The target is a UPF0033 domain-containing protein from Alphaproteobacteria. Its binding site combines a loop with helical surfaces, where nonpolar side chains lie among charged, mostly basic ones.

Target sequence: MLGYPSKLDAEQLDLDLKGLKCPITILQTKKVLREMNVGELVKVQATDPATVRDFKLLCKTGGHKLLSSSDLDGVFTFVIKKGE

The starting design is a 94-residue minibinder: QNNFEKLLKDREKKFEKFDEKDLEMLEELIEEEESEEEEDDLDFDLLTFAAVISTAKKNGKEDKVEFYAEKFLELGKKNGSYSVAYEFLYNVLN

The predicted pose of the binder on its target:
Amino acid sequence: MLGYPSKLDAEQLDLDLKGLKCPITILQTKKVLREMNVGELVKVQATDPATVRDFKLLCKTGGHKLLSSSDLDGVFTFVIKKGE
Amino acid sequence: QNNFEKLLKDREKKFEKFDEKDLEMLEELIEEEESEEEEDDLDFDLLTFAAVISTAKKNGKEDKVEFYAEKFLELGKKNGSYSVAYEFLYNVLN
Repeated sequence: MLGYPSKLDAEQLDLDLKGLKCPITILQTKKVLREMNVGELVKVQATDPATVRDFKLLCKTGGHKLLSSSDLDGVFTFVIKKGE
Repeated sequence: QNNFEKLLKDREKKFEKFDEKDLEMLEELIEEEESEEEEDDLDFDLLTFAAVISTAKKNGKEDKVEFYAEKFLELGKKNGSYSVAYEFLYNVLN
């Protein structure tokens, strides 16, 4: 591109947790985050209302950044940036 | 700091709706985490053990109840949550 084509979509993972219940939602997210590089993003979808508080806590204690959180018709979408 | 009691109180009743598929998934995830030695996230580990213990008890898996109960109390002591862990376990067993 200026020497290299930029990677399209390369740094965002998608994780579908709809229908899953705490703590399975948390554990699956921790598993994915463990395998990510610092600065990479994962978009998580869930239907368990507990995820709203749980992902805030997970990011706080795990040093990740919760970039966005939304609720549309009972489907919660989170974007998490892998921290140190 | 320690959020285990709050997490548990908010969702322990939901463990009653877990089935054997949930138990298998929880056990697999626990085994994966134990190989990683993540000491900074004990609240969710404790919550996971509570879910497994409750589900195993419901399904008559007494050997699993005993196995995870021992780990649960050990982790509760490490996390500063022994009394909460003990009370939960007492209620599940009685």

None of these binders has been made or assayed, and all structures and binding effects are computed predictions. Each mutant is built from, and compared with, the best design so far, called the incumbent. Substitutions always refer to the binder.

## Mutant 1: F44R

The binder's Phe44, in its third helix, packs against the target's Ile26, Asp54, Leu57 and Leu58. What does F44R do?

It is predicted to destabilize the complex, and the model cannot place the binder reliably. Although arginine could in principle pair with the target's Asp54, its charge probably suits the surrounding nonpolar residues poorly.

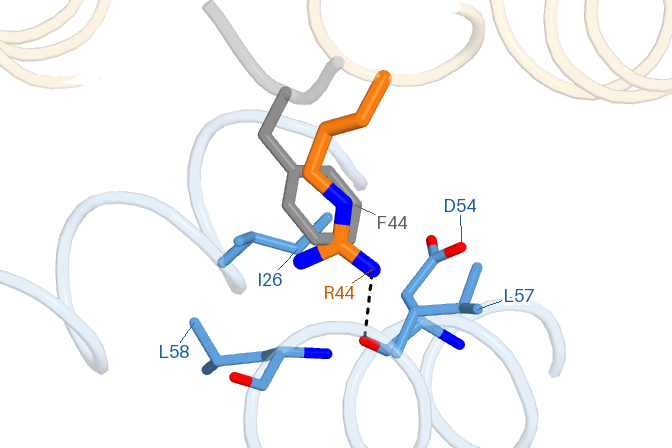
F44R beside the target's Ile26, Asp54, Leu57 and Leu58, with the old side chain gray, the new one orange and target residues blue. In every panel, a dashed line is a polar contact in that particular model; the text goes by what most predictions agree on, which may be fewer bonds.

## Mutant 2: E33F

In the binder's second helix, Glu33 forms salt bridges with the target's Lys30 and Arg34. How does E33F compare?

Predicted binding is about the same, so the incumbent stays. The ring rests against the target's Leu27, Lys30, Lys31 and Arg34. The binder's Glu32 switches its salt bridge from Lys31 to Arg34, while its Glu36 and Glu39 pair with Arg34 and Lys30. New packing and neighboring acids may make up for the lost charge.

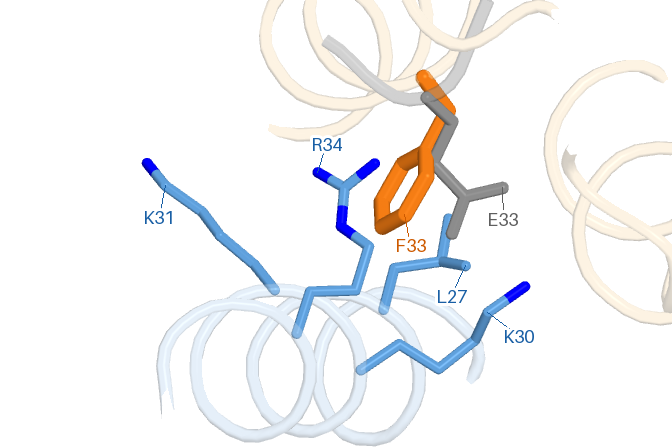
E33F with the target's Leu27, Lys30, Lys31 and Arg34.

## Mutant 3: N3T

Asn3, near the binder's amino terminus, leans on the target's Leu57. Does N3T make a difference?

By the model, hardly any. Threonine only grazes Leu57, suggesting that this peripheral contact contributes little.

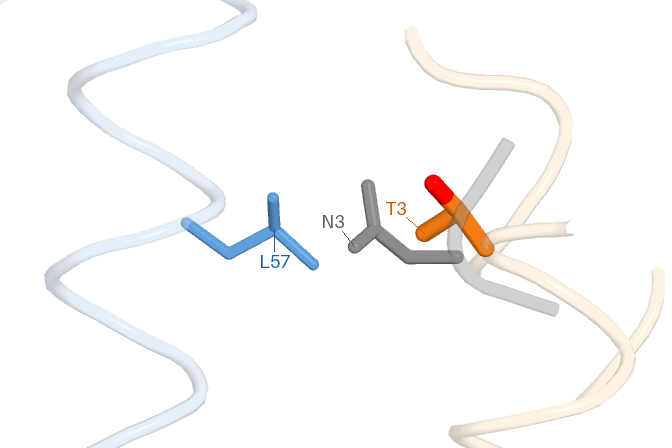
N3T beside the target's Leu57.

## Mutant 4: T48A

Thr48, a turn along from Phe44 in the binder, touches the target's Leu27. What follows from T48A?

The mutant is a far better predicted binder and becomes the incumbent. Alanine keeps the Leu27 contact. The binder's Asp41 trades its salt bridge and packing with the target's Lys30 for a backbone hydrogen bond, and now touches the target's Thr61. The binder's Glu33 also loses its bridge to Lys30.

These contacts do not clearly explain so large a gain. Alanine favors helices more than threonine does, and shedding a hydroxyl and a branch may let this helix settle against the nonpolar surface.

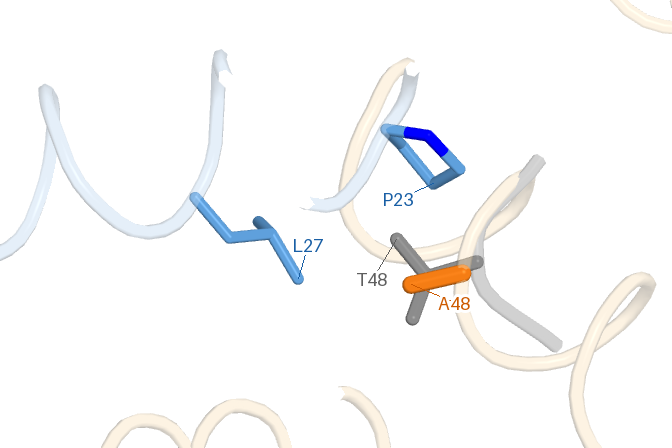
T48A with the target's Pro23 and Leu27.

## Mutant 5: N3E and E36K

The binder's Asn3 touches the target's Leu57, and its loop residue Glu36 just brushes the target's Arg34. What happens with N3E and E36K together?

Predicted binding is essentially unchanged, and neither is kept. Glu3 still touches Leu57, and Lys36 lies against Arg34 despite their like charges. A few contacts elsewhere lapse, including the salt bridge from the binder's Asp10 to the target's Arg53. Both edge positions appear tolerant, though opposing effects could cancel.

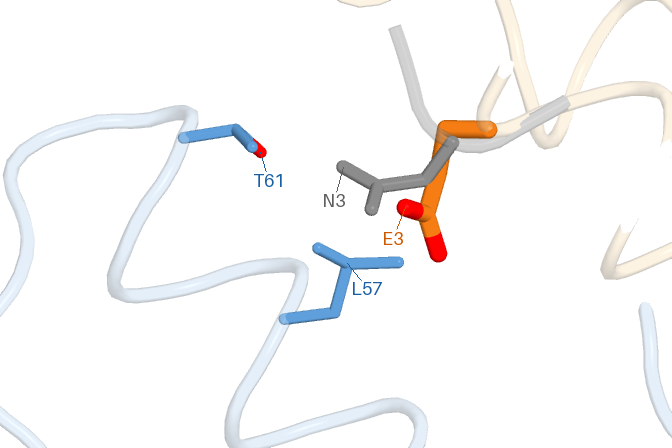
N3E, one of the two substitutions, with the target's Leu57 and Thr61.

## Mutant 6: F44T

How does F44T fare, putting threonine where the binder's ring meets the target's Ile26, Asp54, Leu57 and Leu58?

It is less likely to bind, by the model. Threonine touches only the target's Ile26 and Leu27, and the binder's Asp41 loses its hydrogen bonds to the target's Lys30 and Thr61. The short side chain apparently cannot span the patch, and new contacts elsewhere do not compensate.

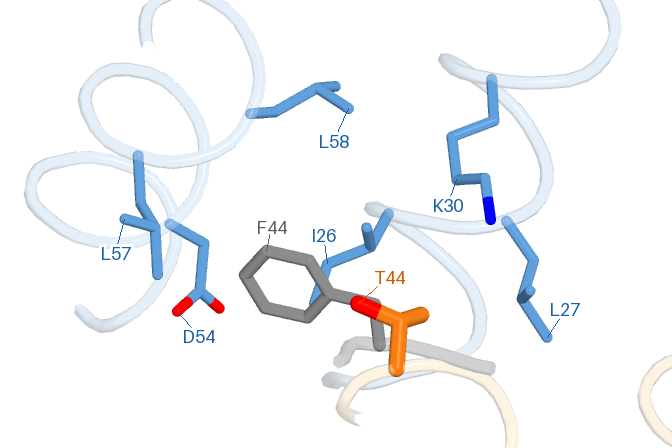
F44T among the target's Ile26, Leu27, Lys30, Asp54, Leu57 and Leu58.

## Mutant 7: L29T

Leu29, in the binder's second helix, covers the target's Ile24, Leu27 and Gln28. What is the effect of L29T?

Predicted binding is weaker. Threonine retains only Leu27, and the binder's Phe18 and Asp22 slip off the target's Pro23 and Ile24, respectively. Leucine's longer nonpolar side chain probably helps seat this whole stretch.

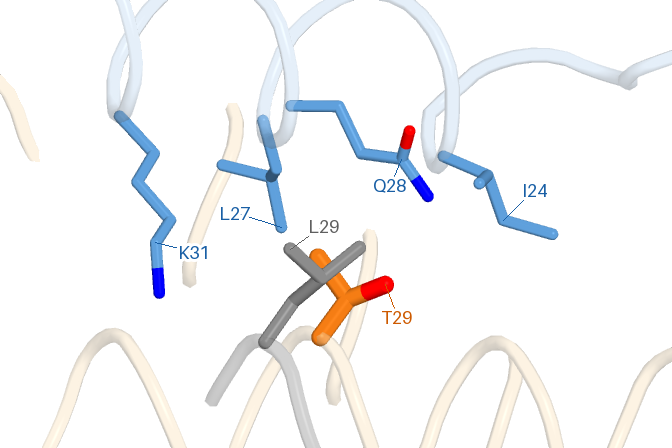
L29T with the target's Ile24, Leu27, Gln28 and Lys31.

## Mutant 8: F44I

F44I offers the target's Ile26, Asp54, Leu57 and Leu58 a branched hydrocarbon in place of the binder's aromatic ring. How does the model respond?

The result is a poorer predicted binder. Isoleucine reaches only Ile26, and the binder's Asp41 again lets go of the target's Lys30 and Thr61. Being nonpolar seems insufficient here without the right reach and shape.

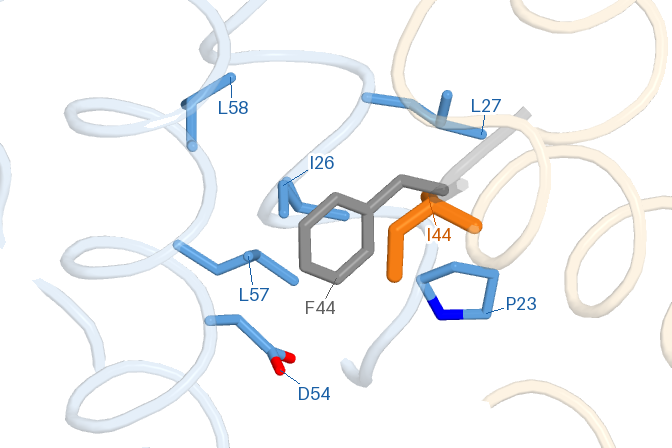
F44I with the target's Pro23, Ile26, Leu27, Asp54, Leu57 and Leu58.

## Mutant 9: E32K and E36A

The binder's Glu32 pairs with the target's Lys31, while its Glu36 lightly touches the target's Arg34. What comes of E32K with E36A?

The predicted stability of the complex barely moves, and the incumbent stands. Neither new residue holds a lasting target contact, and the binder's Ala48 loses touch with the target's Leu27. The Lys31 salt bridge looks dispensable, perhaps because water competes for charges at the rim.

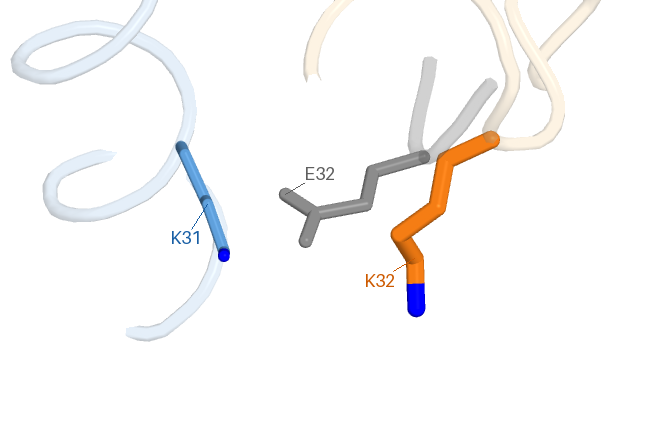
E32K, one of the two substitutions, beside the target's Lys31.

## Mutant 10: D22Q

Asp22, in the binder's second helix, forms a salt bridge with the target's Lys21 and touches its Ile24. Where does D22Q leave the design?

It is predicted to destabilize the complex. Glutamine keeps the Ile24 contact but not the salt bridge. The binder's Glu33 regains a bridge to the target's Lys30, yet this does not make up the loss, suggesting that the location of a charge pair matters.

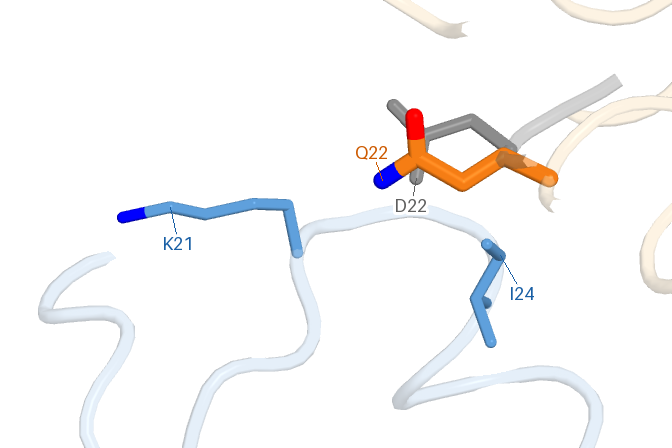
D22Q with the target's Lys21 and Ile24.

## Mutant 11: E36N and F44L

The binder's Glu36 skims the target's Arg34, and its Phe44 sits on the target's Ile26, Asp54, Leu57 and Leu58. How do E36N and F44L perform together?

Predicted binding weakens. Asn36 packs against Arg34, while Leu44 keeps the three nonpolar partners but misses Asp54. Losing the ring is a plausible cause, although this pair alone cannot assign the blame.

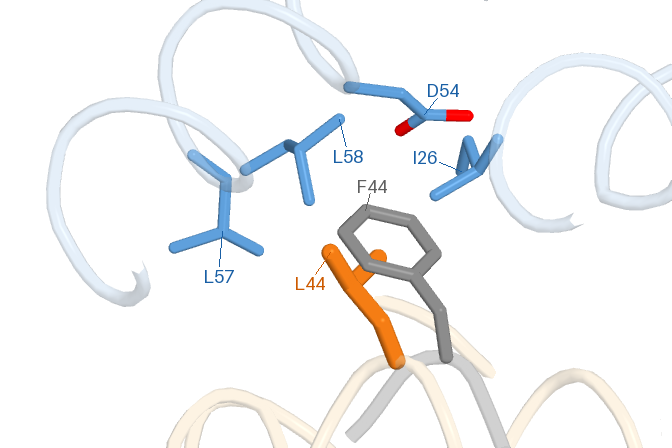
F44L, one of the two substitutions, with the target's Ile26, Asp54, Leu57 and Leu58.

## Mutant 12: A48D

The binder's Ala48 rests against the target's Leu27. What does A48D bring?

The mutant is far less likely to bind, by the model, and no dependable arrangement of the complex emerges. Aspartate would probably have to give up its water against a nonpolar surface, and it also suits helices poorly. This agrees with the preference for alanine over threonine.

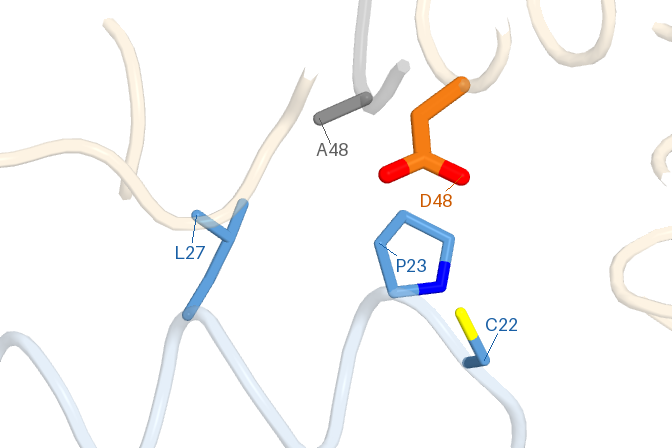
A48D laid onto the earlier design's pose, with the target's Cys22, Pro23 and Leu27.

## Mutant 13: F44L

What does F44L do by itself, replacing the ring that contacts the target's Ile26, Asp54, Leu57 and Leu58?

It gives a poorer predicted binder, so E36N is not needed to explain mutant 11. Leucine again touches Ile26, Leu57 and Leu58 but not Asp54. As with threonine and isoleucine, the binder's Asn3 leaves Leu57 and its Asp41 loses the backbone hydrogen bond to the target's Lys30. The broad, flat ring may help position the surrounding interface.

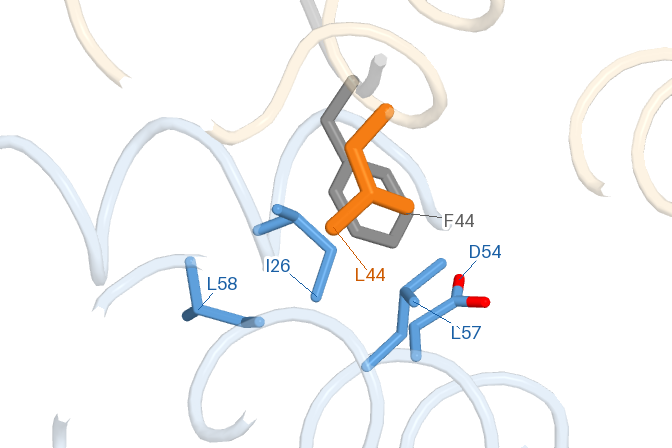
F44L with the target's Ile26, Asp54, Leu57 and Leu58.

## Mutant 14: K17M and L29K

Lys17, ending the binder's first helix, makes a backbone hydrogen bond with the target's Lys21. The binder's Leu29 lies across the target's Ile24, Leu27 and Gln28. What happens with K17M and L29K?

Predicted binding is much weaker, and the model settles on no trustworthy placement. L29K is the likelier culprit, since it brings a positive charge to a largely nonpolar patch near the target's Lys31, and threonine also fares poorly there. A contribution from K17M cannot be excluded.

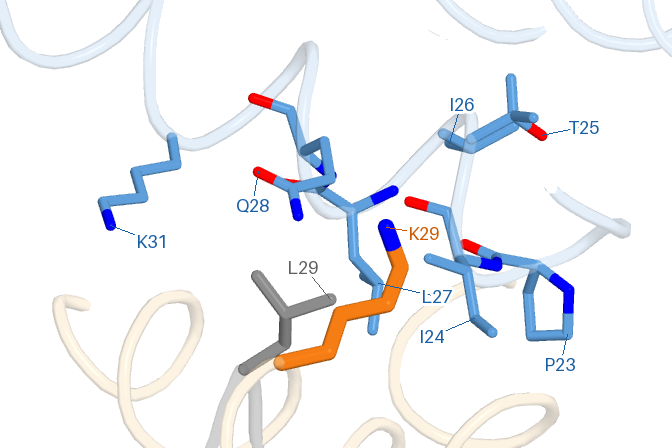
L29K, one of the two substitutions, laid onto the earlier design's pose with nearby target residues including Ile24, Leu27, Gln28 and Lys31.

## Mutant 15: K6E and E33N

Lys6, in the binder's first helix, sits near the target's similarly charged Arg53. The binder's Glu33 forms a salt bridge with the target's Arg34. How do K6E and E33N change matters?

Together they are predicted to stabilize the complex, and both join T48A in the new incumbent. Glu6 forms a salt bridge with Arg53, and Asn33 hydrogen-bonds to Arg34. Turning repulsion into attraction is an appealing explanation, especially as position 33 also tolerates phenylalanine, but neither substitution is tried alone.

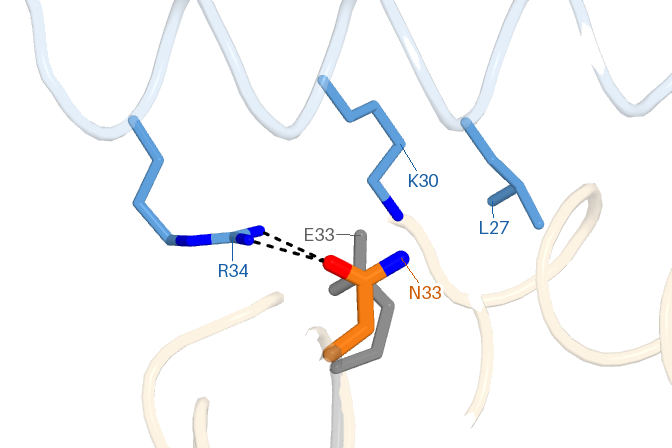
E33N, one of the two substitutions, with the target's Leu27, Lys30 and Arg34.

## Mutant 16: F18M and F67K

Phe18, in a binder loop, packs against the target's Lys21 and Pro23. Phe67, in the binder's fourth helix, has no stable target contact. What do F18M and F67K yield?

They yield a poorer predicted binder. Met18 touches the target's Ile24 instead, and Lys67 makes no lasting contact. Aromatic rings pack well on proline, so that loss may matter, but F67K could also disturb the binder's own fold.

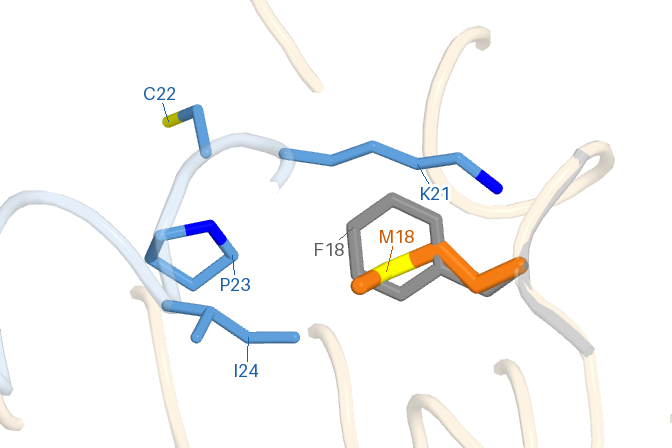
F18M, one of the two substitutions, with the target's Lys21, Cys22, Pro23 and Ile24.

## Mutant 17: F15W and E16A

Neither Phe15 nor Glu16, in the binder's first helix, consistently touches the target. What is the result of F15W with E16A?

The model rates this mutant less likely to bind. Trp15 hydrogen-bonds to the backbone of the target's Cys22 and packs on its Pro23, while Ala16 stays clear. However, the binder's Phe18 loses Pro23, and its Asp22 loses the target's Lys21 and Ile24. The bulky indole may displace better contacts than it adds, though E16A's share is unknown.

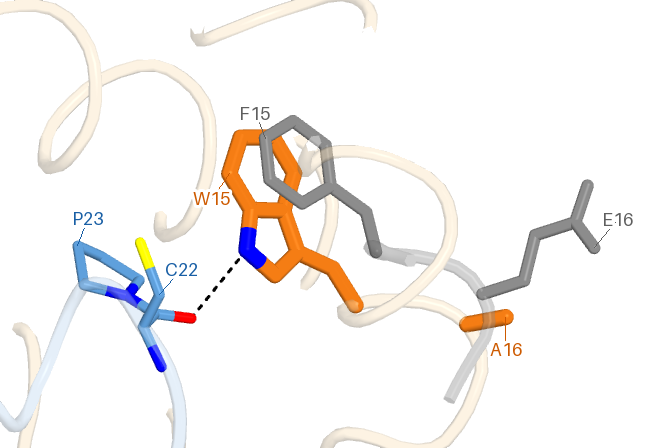
F15W and E16A with the target's Cys22 and Pro23.

## Mutant 18: R11H

Arg11, in the binder's first helix, forms a salt bridge with the target's Asp54 while lying near the target's positive Arg53. How does R11H balance out?

Predicted binding is weaker. Histidine hydrogen-bonds to Asp54 and touches the target's Cys22, and the binder's Lys14 pairs with the target's Asp48. The full charge pair with Asp54 seems worth more than these gains and any relief from repulsion.

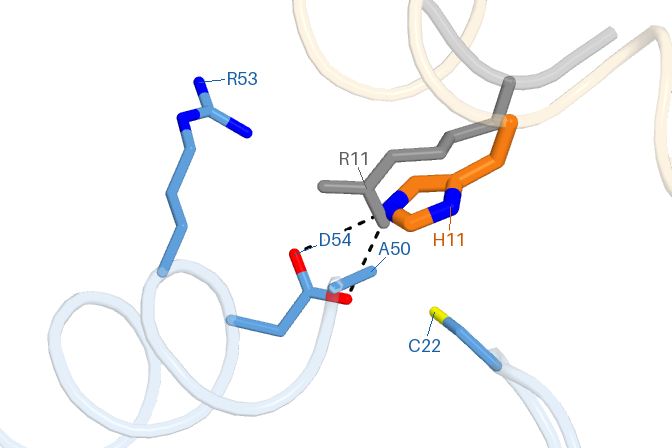
R11H with the target's Cys22, Ala50, Arg53 and Asp54.

## Mutant 19: L42N and N59Q

Leu42 and Asn59, in the binder's third helix, make no sustained contact with the target. Do L42N and N59Q matter?

Predicted binding stays about level, and neither is kept. Both new side chains also remain off the interface, which probably explains the indifference.

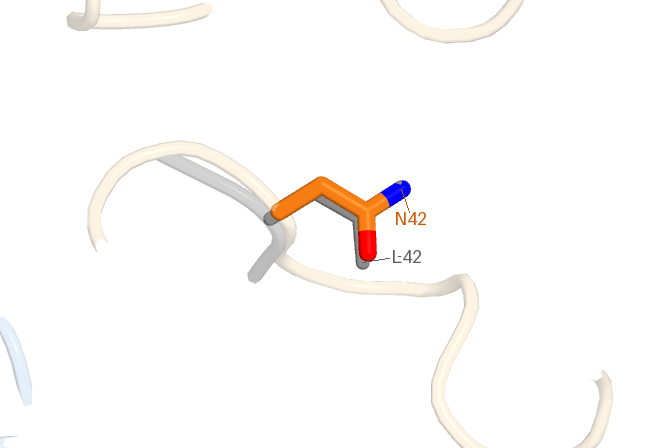
L42N, one of the two substitutions, with no target residue close enough to be drawn.

## What this target wants

The best design overall is mutant 15, a far better predicted binder than the start, with a confidently modelled interface. It carries K6E, E33N and T48A.

Final sequence: QNNFEELLKDREKKFEKFDEKDLEMLEELIEENESEEEEDDLDFDLLAFAAVISTAKKNGKEDKVEFYAEKFLELGKKNGSYSVAYEFLYNVLN

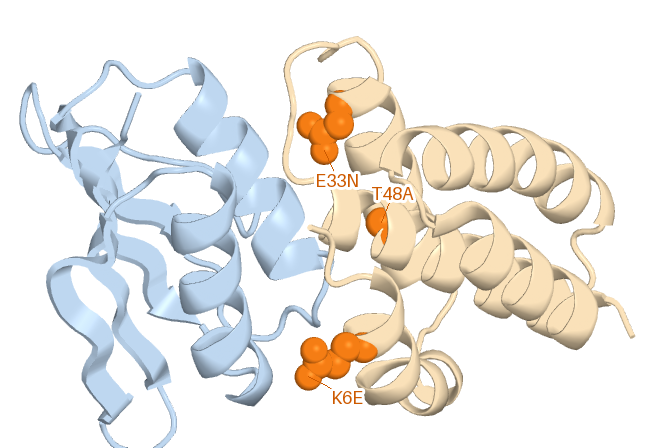
The whole final complex, with the target pale blue, the binder pale orange and the side chains that differ from the start as orange spheres.

The predictions favor a closely fitted nonpolar center. Binder position 44 prefers phenylalanine against the target's Ile26, Asp54 and Leu57, over every alternative tried. Position 48 prefers a small alanine beside the target's Leu27, and position 29 a leucine across the target's Ile24, Leu27 and Gln28. The binder's Phe18 on the target's Pro23 also looks worth keeping, although that evidence comes from paired substitutions.

Around this center, the predictions favor particular charge pairs: the binder's Asp22 with the target's Lys21, and the binder's Arg11 with the target's Asp54. They also favor the binder's Glu6 and Asn33 as a combination, facing the target's Arg53 and Arg34. Binder positions 3, 32, 36, 42 and 59 appear forgiving.

By the model, the things to avoid are charged or polar replacements at binder positions 29, 44 and 48, smaller side chains at 29 and 44, and probably extra bulk that crowds established contacts around the target's Pro23.